Engineer: The target is a CHRD domain-containing protein from Rhodobacterales: MPRLTRASATLLAFAATGLLSPAWAEQMMFHADLTGAAQVPPVDTAATGAADVTVDSDAMTVSWTVTYEGLSGDPVAAHFHGPASPEETAPPVIDISANLAQGSAEITPEQMQMIQDGQTYINIHTEANPDGEIRGQVMAAAQ

The starting minibinder is: MTSDELTQELLDIYIAVRRGEATGETIERIEELIPEMEEFAKDPKLRIMFGEHVRLFRLVIKRIERHLAAQ

This is the structural model for those sequences.
């Protein structure tokens, strides 16, 4: 018995194999600064927001925290949209309305690739601005 | 059709349009899907999302028409 464990050795045996999961390589972090000026066409608002976004490629999930201030009214919806450059408008692809301040969702490989490629934006909708009041492109965070 | 399935099909159409791959059949399919979008937009939880889909994809039809006319 002794040796199989060497690793047991435990060591390392089975728990230590990097082949199991390079978990730190599976999470990627992104940030968005949300403004009315980023809307297409621009929206005249003093509102601002910020989002921190994490993609977990092993779990196939996106998670977020979103803050905002100065909106014309309470948010009525919020989504990730894509694929789009900062100059384009794209369909909503991930609905975050129910958990705007903080949440997570399962995503498809296509949606994950969109986020990783910087081709998504977060948009916060208000009653006065049903196509969105503040918007920000989701870009890889400076680490 | 579920709302997730409709969302995915609309995304596939949008990507094809961005690639210049849309045809008159694409327009016909969007026109078939608009009533489905409008039905989902009656649900208060989905109203903004699918209302936006309707408005966007009516513009997408115009974009396809301009593309086809330029050929």

All structures and binding changes discussed here are predictions, not measurements.

What does R47->P, in the binder's helix 3, do?

Analyst: It is expected to hurt badly, so the start remains the reference. Arginine forms a salt bridge with target E127, while the mutant cannot be placed reliably. Proline removes the charge and may distort the helix.

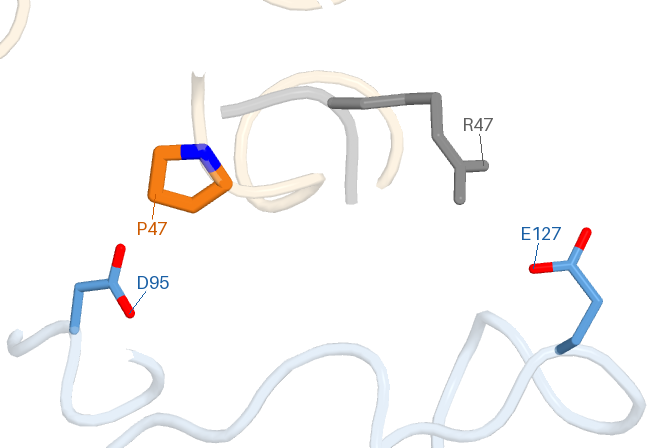
R47->P overlaid on the earlier pose, with the old side chain gray, the new one orange, and target D95 and E127 blue. In every panel, a dashed line is a polar contact in that particular model; the text goes by what most predictions agree on, which may be fewer bonds.

Engineer: And Y14->F, in helix 1?

Analyst: That should help, and it becomes the reference. The ring still rests against target P83, A90 and P91, though its hydrogen bond to the T89 backbone goes and binder R18 stops packing against P83. This largely nonpolar patch may prefer a ring without a hydroxyl.

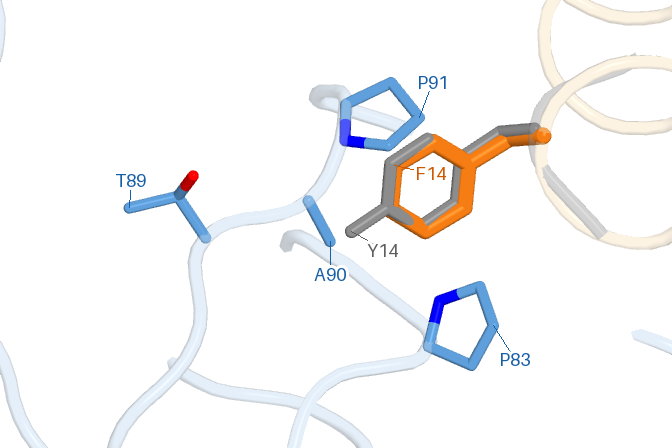
Y14->F beside target P83, T89, A90 and P91.

Engineer: What about R18->L, a turn further along?

Analyst: It is expected to hurt greatly and is dropped. Arginine pairs with target E88 and hydrogen-bonds to the backbone of P83 and T89. Leucine can do neither and only grazes P83.

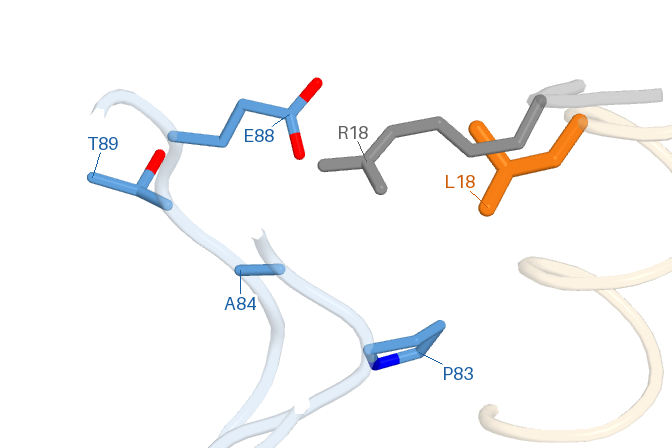
R18->L near target P83, E88 and T89.

Engineer: How does H53->W, in helix 3, fare?

Analyst: It should hurt severely, so histidine stays. Tryptophan adds target P91 to the existing P92 contact, and binder E52 no longer sits near the like-charged target D131. Neither explains the loss, though the larger ring may fit poorly.

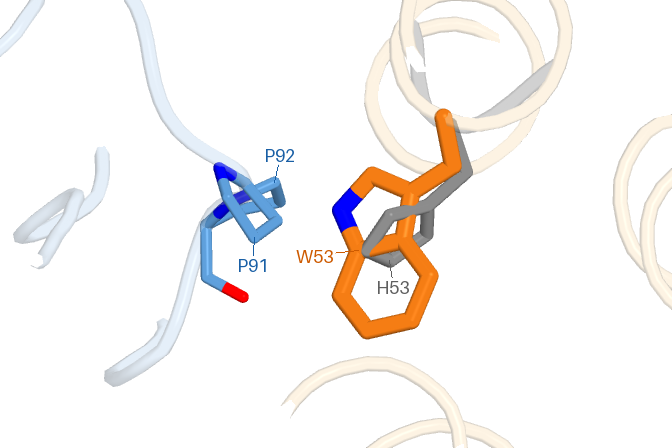
H53->W with target P91 and P92.

Engineer: Suppose F14->Y comes with E52->P, in helix 3?

Analyst: The pair is expected to hurt heavily and is discarded. The reference has F14 on its nonpolar patch and E52 near target D131, but the mutant has no dependable pose. Since the start tolerates tyrosine, proline in the helix is the likelier cause, though it is not tried alone.

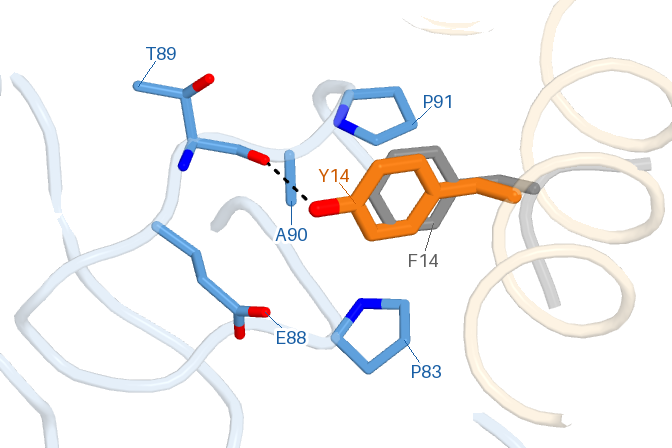
F14->Y among target P83, T89, A90 and P91.

Engineer: What of L56->F, also in helix 3?

Analyst: This is expected to help and is carried forward. Leucine touches target A90 and P91, and phenylalanine reaches T89 too. Covering more of that loop plausibly outweighs binder I48 losing target V76 and H125.

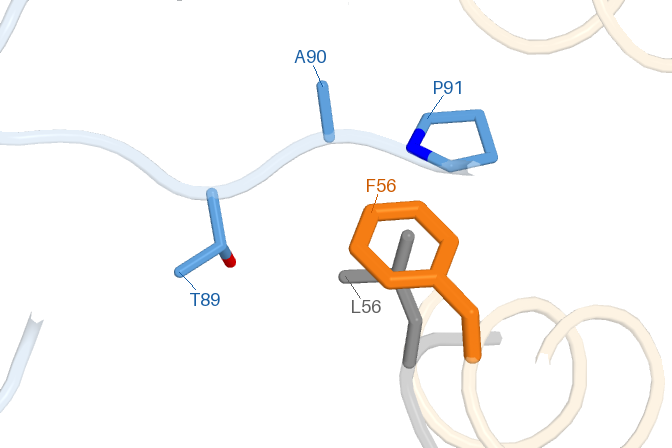
L56->F against target T89, A90 and P91.

Engineer: And H53->R?

Analyst: It is predicted to hurt a great deal, leaving the reference unchanged. Both residues touch target P92 and hydrogen-bond to its backbone. However, binder I15 loses target P83 and binder M49 loses target V93, so the long side chain may unsettle the surrounding packing.

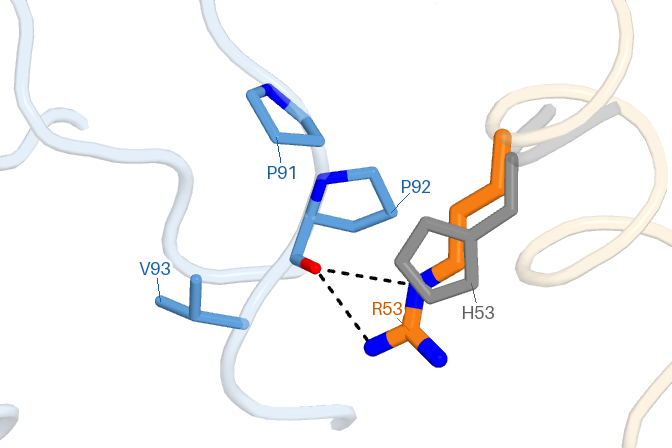
H53->R beside target P91, P92 and V93.

Engineer: How about Q8->H in helix 1 with R55->F in helix 3?

Analyst: Together they should hurt sharply, and neither is kept. Q8 hydrogen-bonds to target E110 and R55 pairs with target D131, whereas the mutant's placement is uncertain. Losing those polar links may matter, but the edits cannot be judged separately.

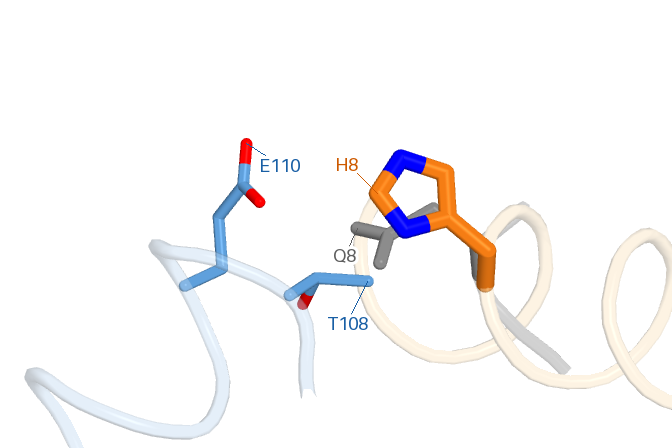
Q8->H near target T108 and E110.

Engineer: What does F57->Y do in helix 3?

Analyst: It is expected to help, giving a new reference. Either ring lies against target P91, and the hydroxyl makes no new bond to the target, so the contacts leave the gain unexplained.

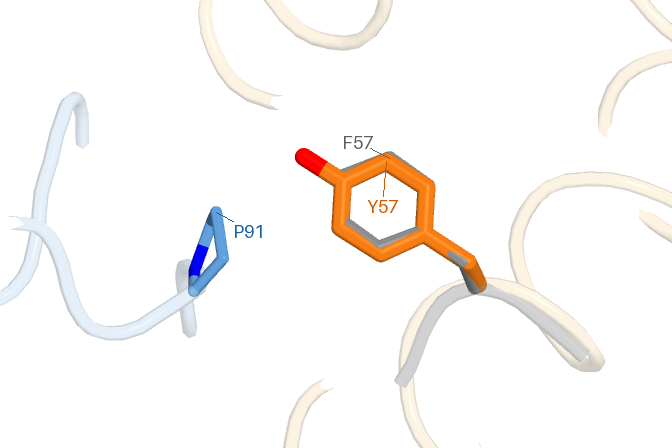
F57->Y with target P91.

Engineer: And F56->T?

Analyst: That should hurt, so phenylalanine remains. Its ring spans target T89, A90 and P91, while threonine, probably too short, holds no lasting contact.

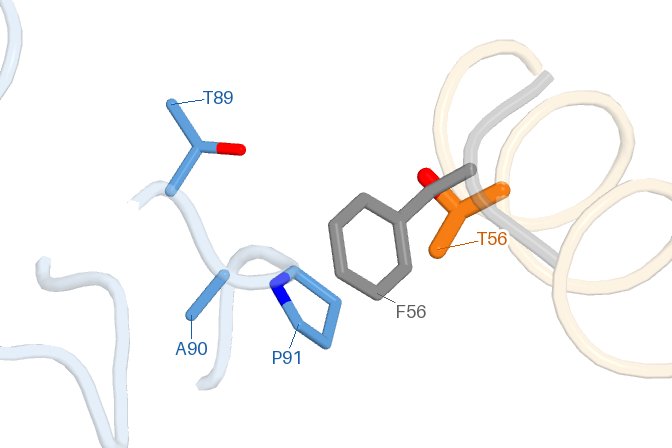
F56->T beside target T89, A90 and P91.

Engineer: What happens with M49->I, in helix 3?

Analyst: The edit is expected to hurt and is set aside. Methionine reaches target H79, P92, V93 and D95, but isoleucine keeps only P92 and D95. Binder H53 also loses its hydrogen bond. A shorter, branched side chain seems unable to cover this surface.

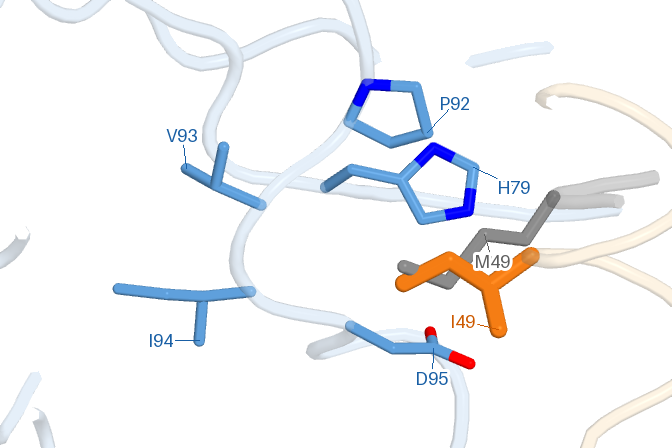
M49->I with target H79, P92, V93 and D95.

Engineer: And M49->F together with H53->N?

Analyst: They should help, and both enter the reference. Phenylalanine keeps methionine's contacts and adds target I94, while asparagine preserves histidine's packing and backbone hydrogen bond at target P92. Binder Q8 shifts from target E110 to T108. This mutant alone cannot divide the credit.

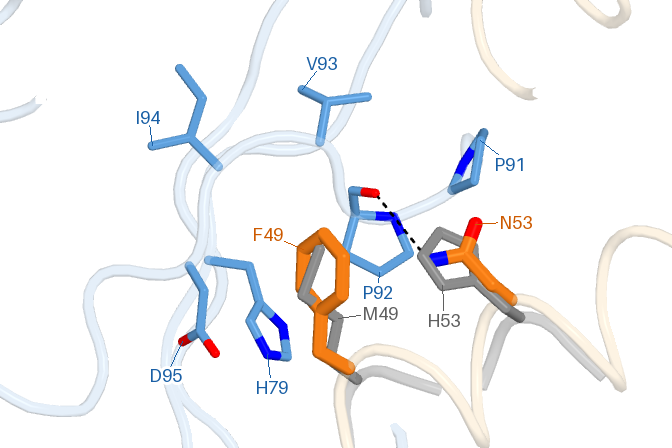
M49->F and H53->N near target H79 and P91 through D95.

Engineer: What about F14->W?

Analyst: Little difference is expected, so F14 stays. Tryptophan retains target P83 and P91, gains a hydrogen bond to the P83 backbone and gives up A90, perhaps an even trade.

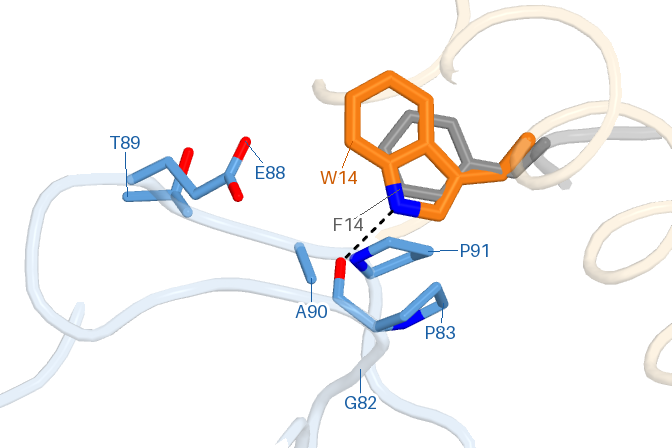
F14->W among target P83, A90 and P91.

Engineer: Suppose F49->M is made with N53 left in place?

Analyst: Reverting is expected to hurt, and F49 is retained. Methionine now touches only target P92, losing H79, V93, I94 and D95. Alongside N53, then, the ring itself contributes, probably by covering those strand residues.

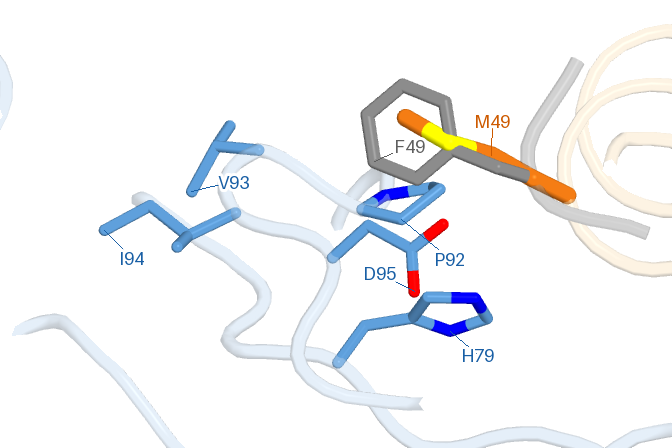
F49->M beside target H79 and P92 through D95.

Engineer: How does E52->K fare?

Analyst: It should hurt, so glutamate stays. Lysine keeps the contact with target P92 and adds packing against H125, a hydrogen bond to the P130 backbone and a salt bridge with D131. These look favorable and do not account for the result.

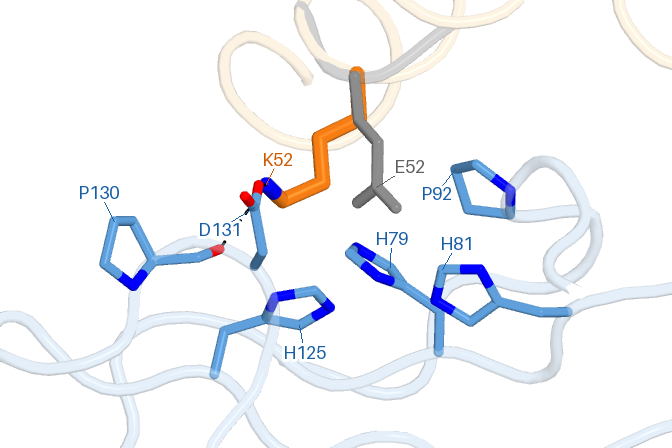
E52->K with target P92, H125, P130 and D131.

Engineer: And F49->K plus F56->Y?

Analyst: This combination is expected to hurt badly and is dropped. The reference's rings cover the target's strand residues and T89 to P91, but no trustworthy pose emerges for the mutant. Burying a charge at binder position 49 could be costly, although both edits are in play.

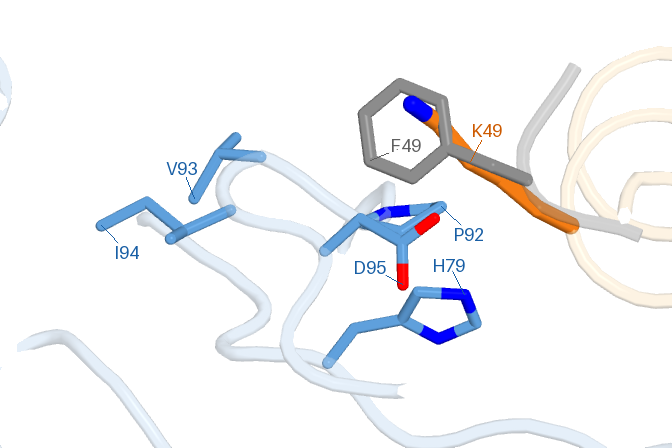
F49->K near target H79 and P92 through D95.

Engineer: What does D12->M do in helix 1?

Analyst: It should help, and the mutant becomes the reference. Aspartate sits near the similarly negative target E110, whereas methionine packs against it, and binder Q8 regains its hydrogen bond there. Relief of charge repulsion is a likely reason.

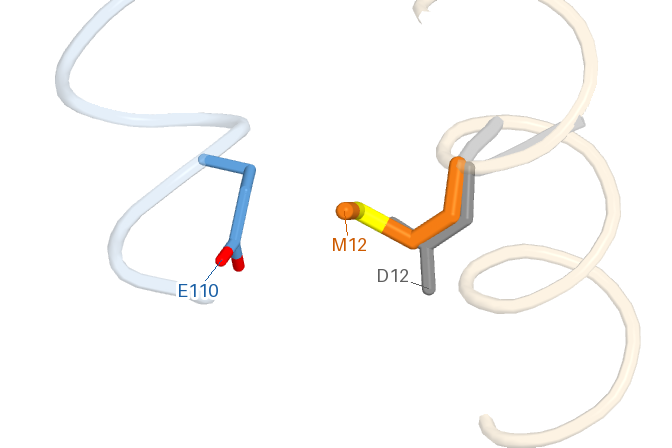
D12->M beside target E110.

Engineer: And F56->Y by itself?

Analyst: It is expected neither to help nor to hurt, so F56 stays. Tyrosine keeps the same packing and adds hydrogen bonds to target T89, while binder R18 loses one to target Q119. This tolerance suggests that lysine was the trouble in the earlier pair.

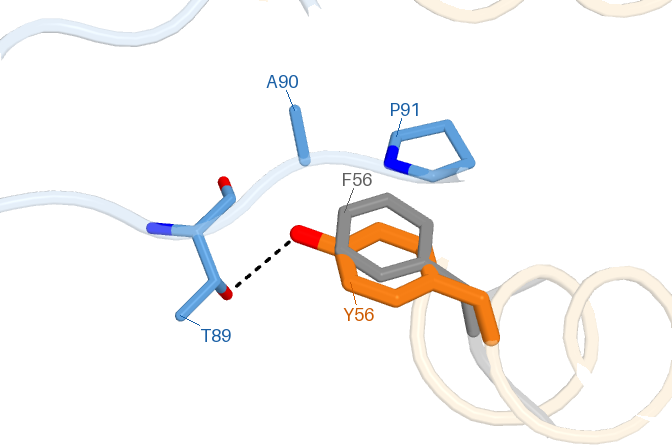
F56->Y against target T89, A90 and P91.

Engineer: What about Q8->Y with R18->Y?

Analyst: They are predicted to hurt, and the reference stands. Y8 still contacts target T108 and E110 but loses the hydrogen bond to T108. Y18 trades the salt bridge with target E88 for a hydrogen bond and loses those to P83 and Q119. Binder N53 also loses its bond to target P92. Added packing apparently fails to compensate, though either edit could be responsible.

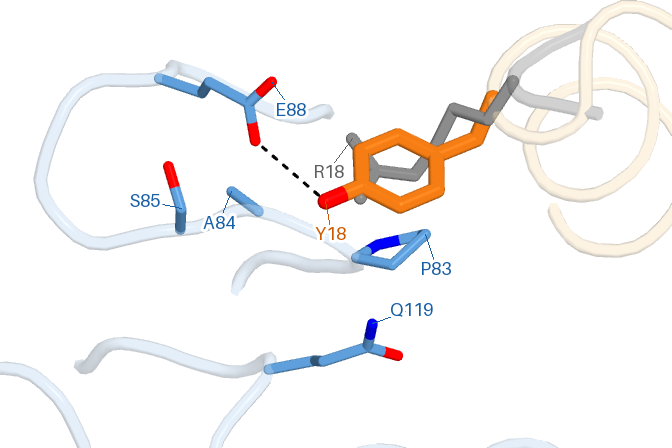
R18->Y near target P83, A84, E88 and Q119.

Engineer: Which design is best overall?

Analyst: The one carrying D12->M, Y14->F, M49->F, H53->N, L56->F and F57->Y, which together are expected to help greatly over the start: MTSDELTQELLMIFIAVRRGEATGETIERIEELIPEMEEFAKDPKLRIFFGENVRFYRLVIKRIERHLAAQ

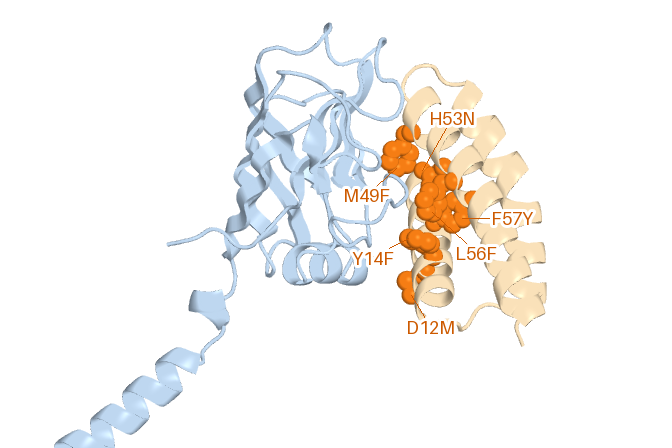
The final complex, with the target pale blue, the binder pale orange and side chains that differ from the start as orange spheres.

Engineer: What does this target want from a binder?

Analyst: The predictions favor aromatic rings at binder positions 14, 56 and 57, around target P91, and phenylalanine at 49, across target H79 and P92 to D95. Phenylalanine or tryptophan suits 14, phenylalanine or tyrosine suits 56, and tyrosine is preferred at 57. They also favor arginine at 18 for target E88, a compact hydrogen-bond donor at 53 for the target's P92 backbone, and methionine over aspartate at 12, with Q8 retained, facing target E110.

They disfavor bulky or long residues at 53, threonine at 56, isoleucine at 49, and probably proline in helix 3 or lysine at 49. Lysine at 52 is also best avoided, despite its extra modelled contacts.